Designing a nanobody against a non-heme iron oxygenase ferredoxin subunit

How does a binder grip a surface that offers so much backbone and so few large side chains? This site on the non-heme iron oxygenase ferredoxin subunit from the Microgenomates group is rich in glycine, with a methionine and a tyrosine for nonpolar contact and a lysine and an aspartate of opposite charge. All structures and binding effects here are computed, not measured.

Target sequence: MGEFVKVGKISEVTNGKMKVFNIGGKQIAIANIDGEYLAFDDACTHAQCSLAGGMLDGHTLTCYCHGAQFDIKTGKVLAPPAPSPISIYKVKVEGEDIFIEI

Starting nanobody: QVQLQESGGGLVQAGGSLRLSCAASGRTSSIRAMGWFRQAPGKEREFVATVLFINDRTVYADFVKGRFTLSRDNAKNMVYLQMNSLKPEDTAVYYCGALVTLGGNIRGGNFNYWGQGTQVTVSS

Predicted complex (target, then binder):
């Protein structure tokens, strides 16, 4: 079982935006969708493009490099060319602080 | 920098059609999406439609219900909004927006560049 690690503040990830955090050598993206904070691997499984640079439509994320799509709640691939899902991390917000379970 | 110029607005009777155009110029290779938003007096700017440049996928606001079609001329960095079956509630200033930075919500107001807007007025 992992432990929750503080990664930053809610002010760092404004509504509709994503930000990459480096936590223990892992690049983890955090998205803010109408106050819901979602954390997932930042590397697209196709070509390692940064998913935080992608385009959000609800929980559907489109990678900007080759158009692979993921559901960022579940990590599932929704459209090619990504060959495998991305990891999802549990998020906890306490006060102004964002924590993720690694 | 990206500059956006809208055209094609005007006055039209309910049930009629208009075609809006948006021309992008400047550093257009950085554009990842372009979209149309609208703002009626006293209301917030609301999403109408967006096209993603990587795959030409289009998304529409629910109120569009097939009445509007967003299309793109890749060679000219132009997007078009064909608006059919117009209703008085479609009356608004229509703005073209471009998303160029580290991504974000394609339905939200976090686009990086905006045009000056073009007025669409639908009379009953």
């Amino acid at each position: 079982m992992g432990e929750f690690v503080k990664v930053g503040k809610i002010s760092e990830v404004t509504n509709g935006k994503m930000k990459v955090f480096n936590i223990g050598g892992k690049q983890i993206a955090i998205a803010n969708i109408d106050g819901e904070y979602l954390a997932f691997d930042d590397a697209c499984t196709h070509a390692q493009c940064s998913l935080a640079g992608g385009m959000l439509d609800g929980h559907t994320l489109t990678c900007y490099c080759h158009g692979a799509q993921f559901d960022i709640k579940t990590g599932k691939v929704l459209a090619p060319p990504a060959p495998s899902p991305i990891s999802i991390y549990k998020v906890k917000v306490e006060g102004e602080d964002i924590f993720i379970e690694i | 920098q990206v500059q956006l110029q809208e055209s094609g607005g005007g006055l039209v009777q309910a049930g009629g059609s208009l075609r809006l155009s948006c021309a992008a110029s400047g550093r257009t290779s950085s554009i990842r999406a372009m979209g149309w938003f609208r703002q009626a007096p006293g209301k917030e700017r609301e999403f109408v439609a967006t096209v993603l440049f990587i795959n030409d996928r289009t998304v529409y606001a629910d109120f569009v219900k097939g009445r509007f079609t967003l299309s793109r001329d890749n060679a000219k960095n132009m997007v078009y909004l064909q608006m059919n079956s117009l209703k008085p509630e479609d009356t608004a200033v229509y703005y073209c927006g471009a998303l160029v930075t580290l991504g974000g919500n394609i339905r939200g107001g976090n686009f990086n560049y905006w045009g000056q807007g073009t007025q669409v007025t639908v009379s009953s």

Numbering is sequential along each chain, without an antibody scheme, and mutations are always in the binder. Initially, binder CDR3 residues G104, N105 and I106 form backbone hydrogen bonds with target strands, and R107 forms a salt bridge with target D57. CDR1 and CDR2 meet the region around target M55 and Y64. Each step begins from the best design so far.

1. What does R32N/G103S do to the starting design? Prediction: The effect is negative. R32 in CDR1 hydrogen-bonds to the target's G53 backbone and rests against its Y64, while G103 in CDR3 grazes the surface. The variant cannot be placed reliably. Asparagine may be too short, or serine may crowd the loop.

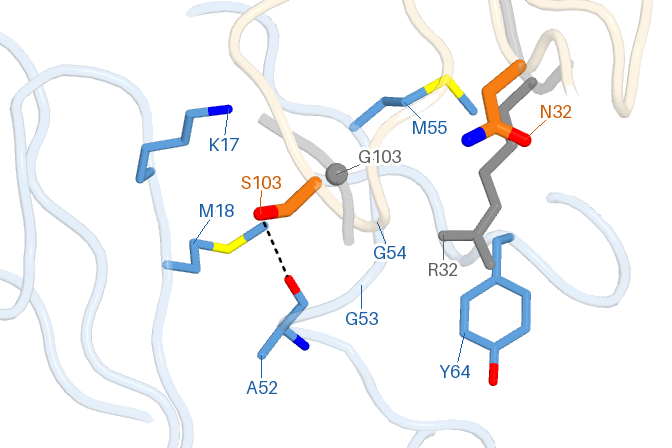
R32N/G103S near target K17, G53 and Y64, with old side chains gray, new ones orange and target residues blue. Here and below, any dashes link polar atoms that lie close in one sampled model; the description keeps to bonds found in a majority of the models.

2. How does L102F/G103R/N110H fare? Prediction: It has a large negative effect. In CDR3, L102 and G103 skim target A52 and G53, and N110 lies against target K17. No dependable structure emerges, but arginine in place of glycine plausibly demands too much room.

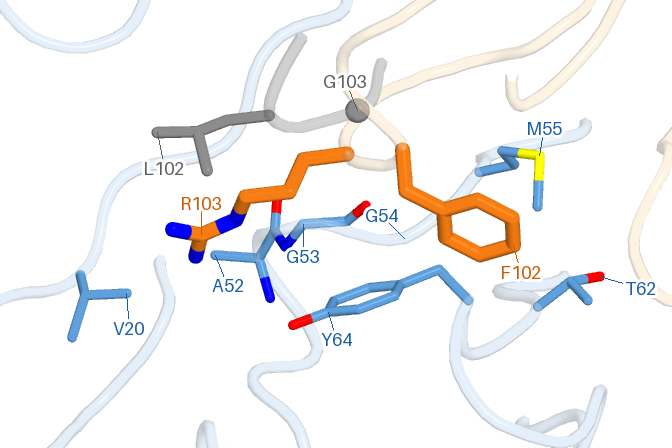
L102F/G103R laid onto the earlier pose, near target G53, M55 and Y64.

3. What follows from R57K/N110P? Prediction: The effect is strongly negative. Binder R57 in CDR2 only brushes target D57 and Q69, whereas N110 contacts target K17. The new contacts are uncertain. Proline restricts the backbone and removes its amide hydrogen, which could distort CDR3.

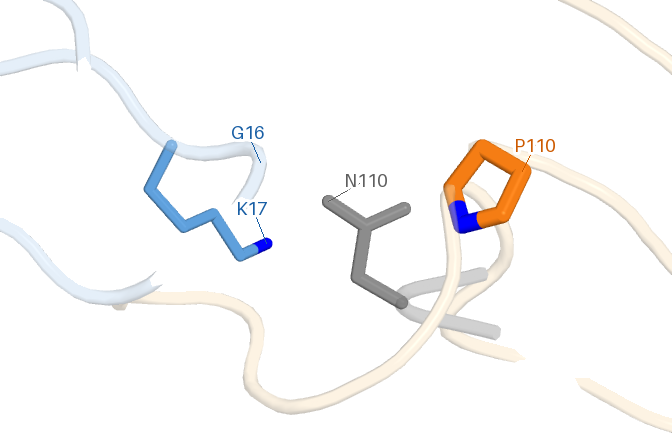
N110P laid onto the earlier pose, beside target G16 and K17.

4. What happens with L52A/I54L in CDR2? Prediction: A negative effect results. Binder L52 sits against target M55 and T62, and I54 against target Y64, C65 and G67. The variant's placement is unclear, though alanine probably gives up nonpolar contact and leucine's different branching may alter the fit.

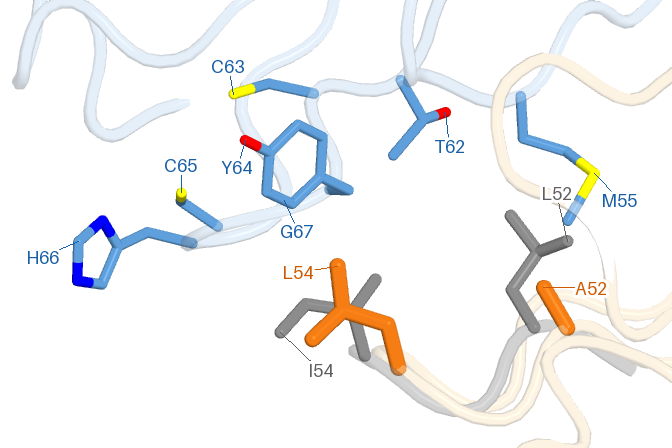
L52A/I54L near target M55, T62, Y64 and C65.

5. What is the effect of L102N/G108L? Prediction: It is positive, and this becomes the best design so far. N102 skims target A52 and G53 just as leucine does. L108 reaches target N15, where glycine has no steady contact. Binder G103 also gains a backbone hydrogen bond with target A52, and N110 meets target G16. The broader CDR3 contact may explain the gain, although neither mutation is isolated.

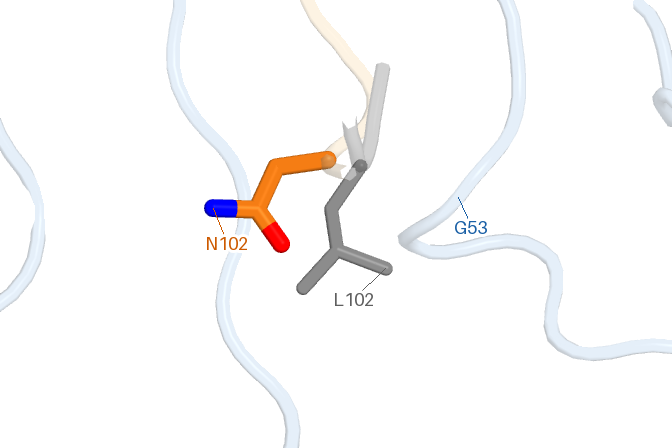
L102N beside target G53.

6. How does R32K/L52I/R57K compare? Prediction: The effect is positive, so all three mutations carry forward. K32 keeps arginine's contacts with target G53 and Y64 and adds target M55. I52 retains target M55 but leaves T62, and K57 has no steady partner. Binder R107 and N110 lose some packing. With losses alongside the gain, the contacts do not clearly explain the improvement.

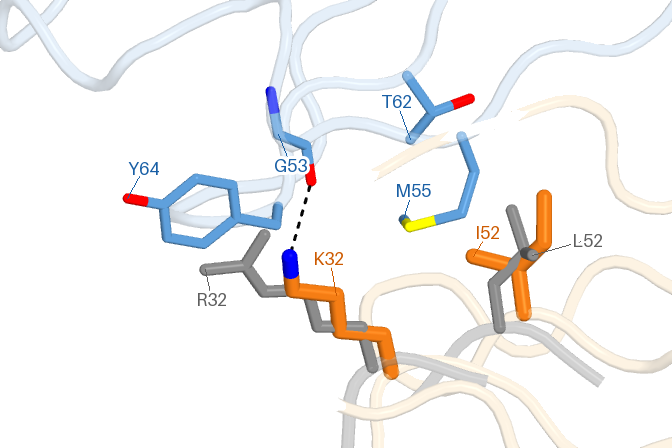
R32K/L52I near target G53, M55, T62 and Y64.

7. What comes of I54L/N105D? Prediction: The pair has a large negative effect. L54 adds target Y64 to isoleucine's contacts with target C65, H66 and G67, and D105 keeps the backbone bond to target G16. However, the binder shifts, and K32 loses its hydrogen bond to target G53. Altered branching or the new charge may disturb the overall fit.

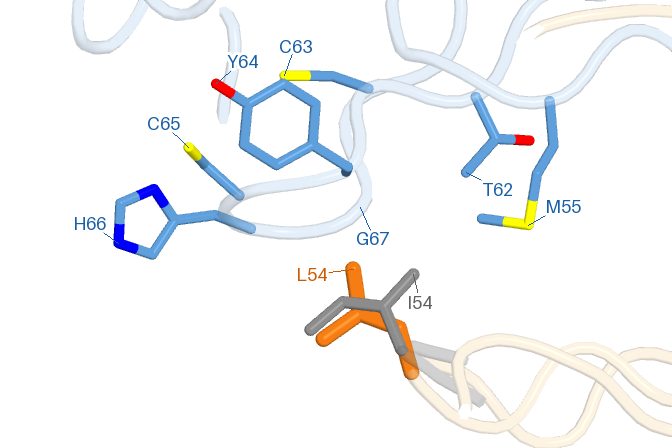
I54L beside target Y64, C65, H66 and G67.

8. What does N105S/R107P do? Prediction: Its effect is strongly negative. N105 pairs with the backbone of target G16, and R107 forms the salt bridge to target D57. The variant has no trustworthy pose, but proline cannot supply that charge and may also bend the neighboring backbone.

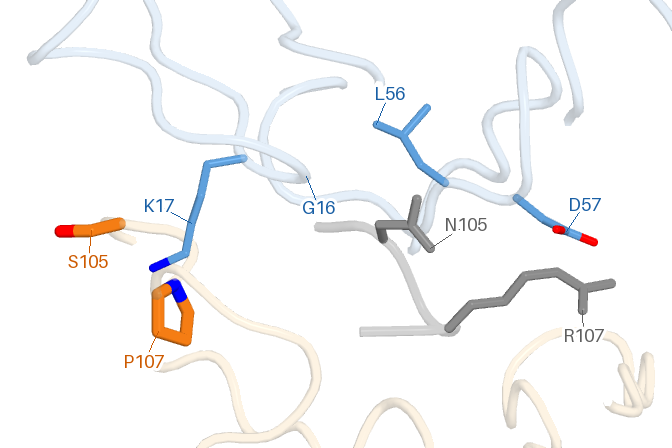
N105S/R107P laid onto the earlier pose, near target G16 and D57.

9. How does K32R/N112E fare? Prediction: A large positive effect makes this the best design so far. R32 has the same partners as lysine, while E112 in CDR3 lightly touches target K17, where asparagine has no steady contact. The backbones of binder G103 and N110 gain hydrogen bonds to that lysine, and N110 also bonds to the target's N15 backbone. Glutamate's charge may help position the lysine, though the restored arginine could contribute too.

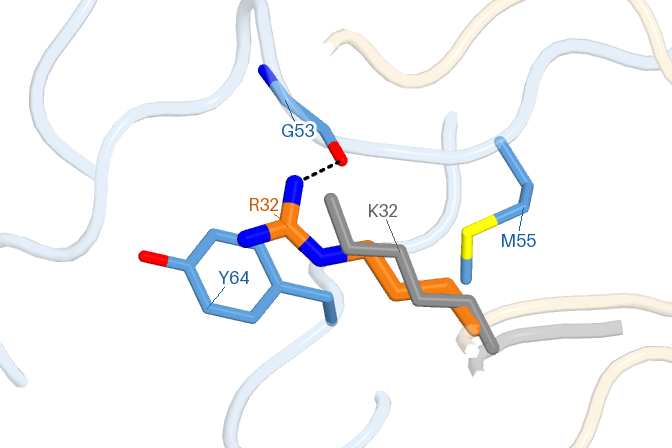
K32R near target G53, M55 and Y64.

10. What happens with I54T/G104P? Prediction: The effect is strongly negative. I54 covers target C65, H66 and G67, while G104 bonds to the backbones of target G54 and L56. The new arrangement is unresolved. Proline probably disrupts that pairing, and threonine offers less nonpolar surface.

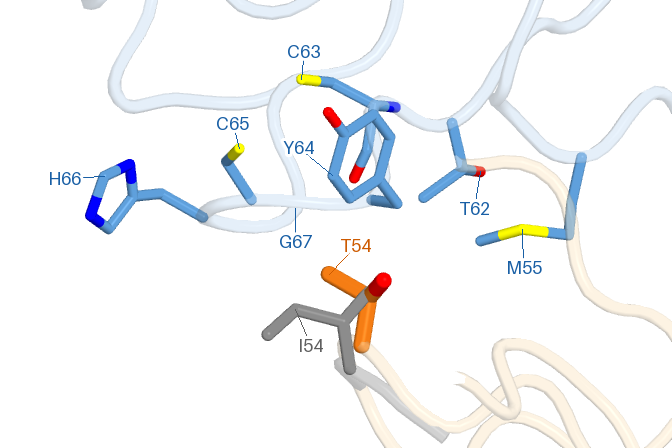
I54T laid onto the earlier pose, near target C65, H66 and G67.

11. What follows from N102D/I106E/N110D? Prediction: Together they have a large negative effect. N102 is peripheral, but I106 lies against target M55 and D57, and N110 bonds to target N15 and K17. No reliable complex is obtained. Glutamate at 106 would put a charge in a nonpolar contact beside an aspartate, which seems unfavorable.

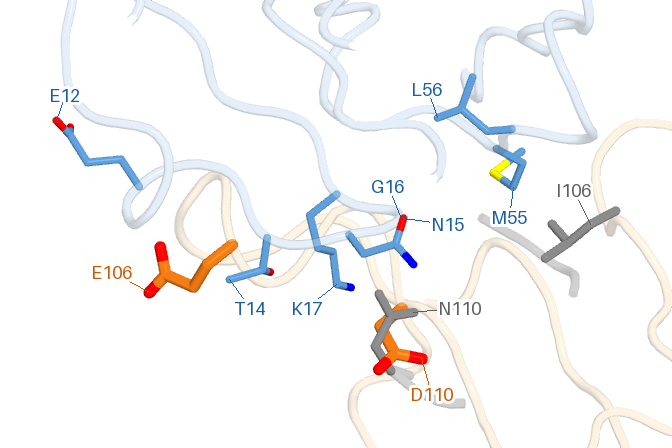
I106E/N110D laid onto the earlier pose, near target N15, K17 and M55.

12. How does N105A/L108E/N110L compare? Prediction: The effect is negative. A105 preserves the backbone bond to target G16, but E108 loses leucine's contact with target N15. L110 trades hydrogen bonds to target N15 and K17 for contact with target M55, and the R107 salt bridge disappears. New packing elsewhere apparently fails to compensate.

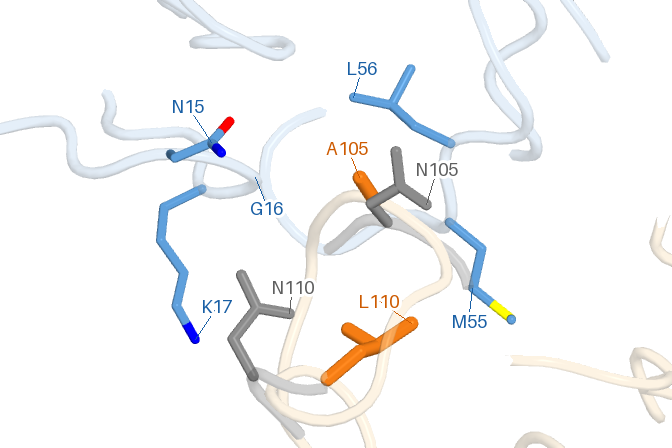
N105A/N110L near target N15, G16, K17 and M55.

13. What is the effect of R32K/G104S? Prediction: It is strongly negative. S104 keeps glycine's backbone bonds and adds a hydrogen bond to target K17, but binder G103 loses its own bond to that lysine. K32 retains only target M55, and L108 and N110 let go of target N15. Serine may be rearranging a network that suits glycine, though its role is not isolated.

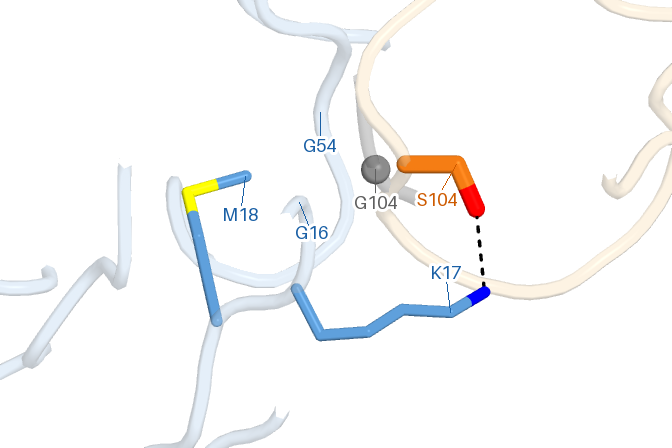
G104S near target G16, K17 and G54.

14. What does I52L/K57R/N102W do? Prediction: The result is a large negative effect. L52 moves from target M55 to T62, and R57 gains a hydrogen bond to target Q69. Where asparagine only grazes the surface, W102 spreads over target G54, M55 and Y64. Binder R32 loses its hold on target G53, M55 and Y64, suggesting that tryptophan displaces a more useful neighbor.

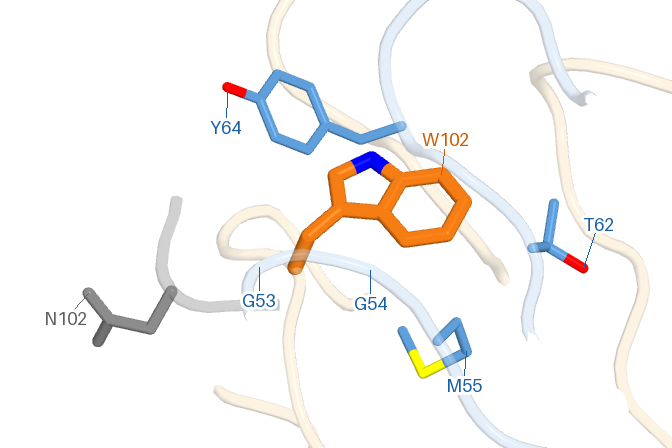
N102W near target G54, M55 and Y64, with the old binder laid onto the new pose.

15. What comes of G103S/I106R? Prediction: The effect is strongly negative. G103 bonds through its backbone to target K17, and I106 contacts target M55 and D57 while pairing with target L56. The variant's position is uncertain. Arginine might complement the aspartate, but its length and charge may suit the methionine poorly, and serine may crowd position 103.

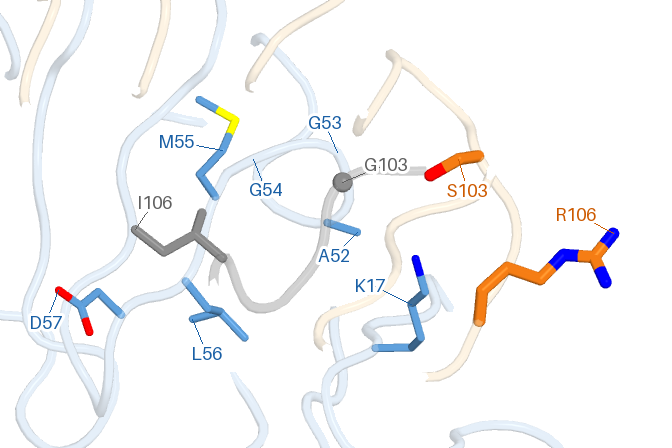
G103S/I106R laid onto the earlier pose, near target K17, M55 and D57.

16. How does T101L/R107N fare? Prediction: It has a large negative effect. L101 in CDR3 loses threonine's faint contact with target G53. N107 only brushes target D57 and G58, and binder G103 loses its bond to target K17. A likely cause is the missing salt bridge, which a short, neutral amide cannot replace.

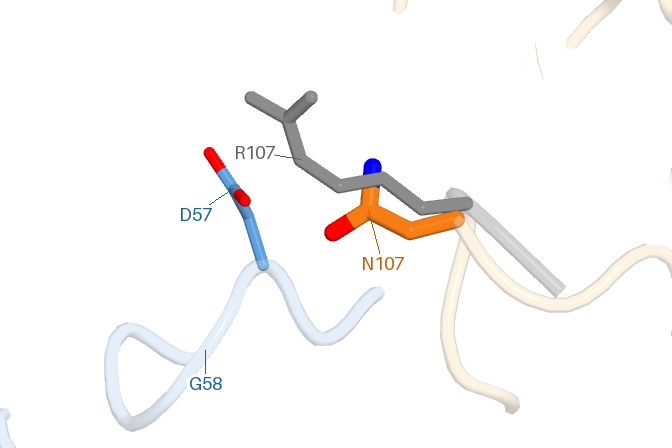
R107N beside target D57 and G58.

17. What happens with G103L/I106V? Prediction: A strongly negative effect follows. L103 meets target G53 but gives up the backbone bond to target K17, and binder N110 loses its bond to that lysine too. The smaller V106 keeps target M55 and L56 but no longer reaches target D57. The added nonpolar contact seems a poor exchange for these losses.

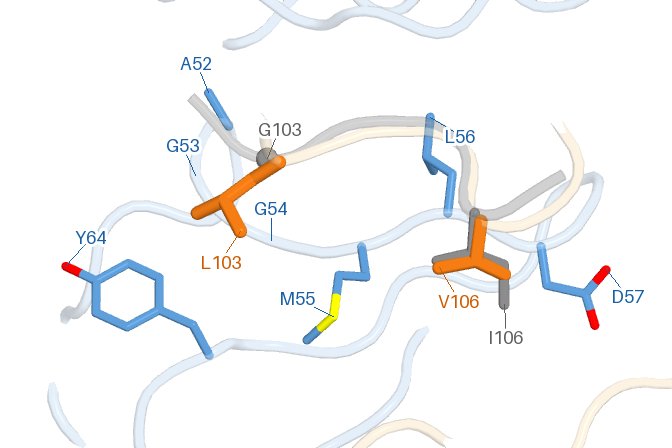
G103L/I106V near target G53, M55, L56 and D57.

18. What follows from R32K/R107Q? Prediction: The effect is large and negative. K32 keeps arginine's partners, while Q107 replaces the salt bridge to target D57 with a hydrogen bond. The bonds from binder G103 and N110 to the target's N15–K17 segment also vanish. This suggests that charge at 107 helps seat the whole loop, although R32K may share the blame.

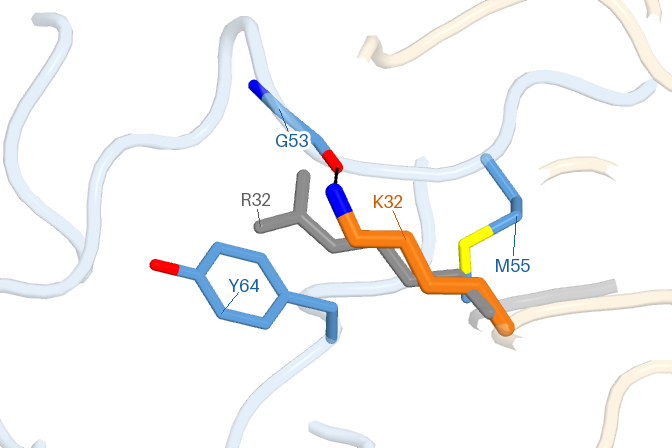
R32K near target G53, M55 and Y64.

19. How does I54M/L99I compare? Prediction: Its effect is strongly negative. M54 keeps target C65 and H66 but exchanges G67 for Y64, and I99 in CDR3 firms up a faint contact with target M55. Binder G103 and N110 lose their bonds to target K17, and N110 switches from target N15 to G16. Even conservative nonpolar changes appear able to unsettle this polar network.

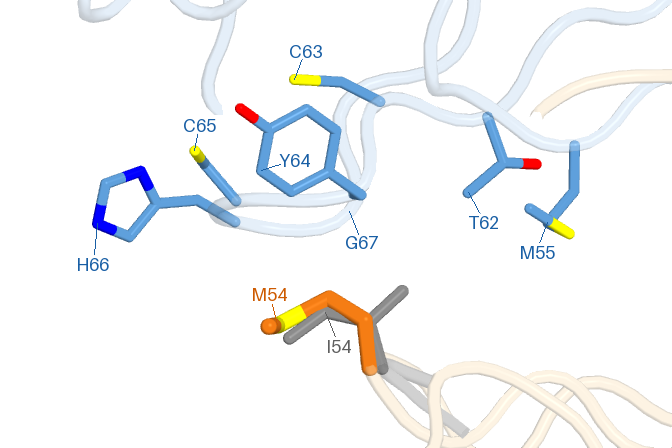
I54M beside target Y64, C65, H66 and G67.

The best design overall comes from step 9. It carries L52I/R57K/L102N/G108L/N112E, has a confidently modelled interface and is predicted to bind far better than the start.

Final nanobody: QVQLQESGGGLVQAGGSLRLSCAASGRTSSIRAMGWFRQAPGKEREFVATVIFINDKTVYADFVKGRFTLSRDNAKNMVYLQMNSLKPEDTAVYYCGALVTNGGNIRLGNFEYWGQGTQVTVSS

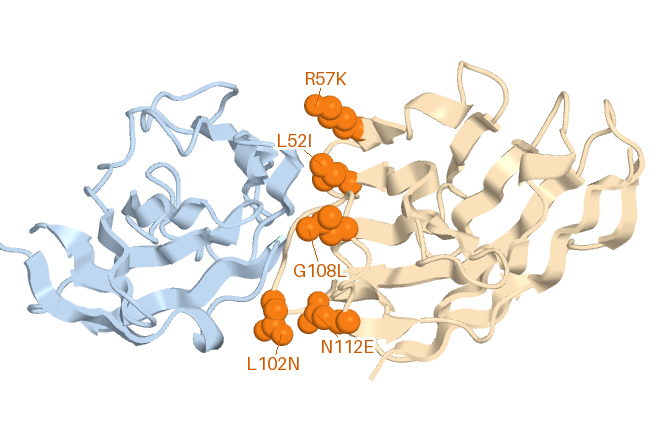
The whole final complex, with the target pale blue, the binder pale orange and side chains that differ from the start as orange spheres.

The predictions favor a CDR3 that pairs its backbone with target G16, G54 and L56 through binder positions 104 to 106. They favor glycine at 103 and 104, nonpolar isoleucine at 106 against target M55, and positively charged arginine at 107 facing target D57. Around target N15 and K17, they favor leucine at 108, hydrogen-bonding asparagine at 110 and possibly an acidic residue at 112. Outside CDR3, the long R32 side chain reaches target G53, M55 and Y64, while isoleucines at 52 and 54 cover target M55 and C65 to G67.

Because mutations come in groups, these individual preferences remain inferences. The predictions disfavor proline in the contacting part of CDR3, bulky aromatics at 102, charge at 106, a neutral residue at 107, and extra packing that costs the hydrogen bonds to target N15, K17 or G53.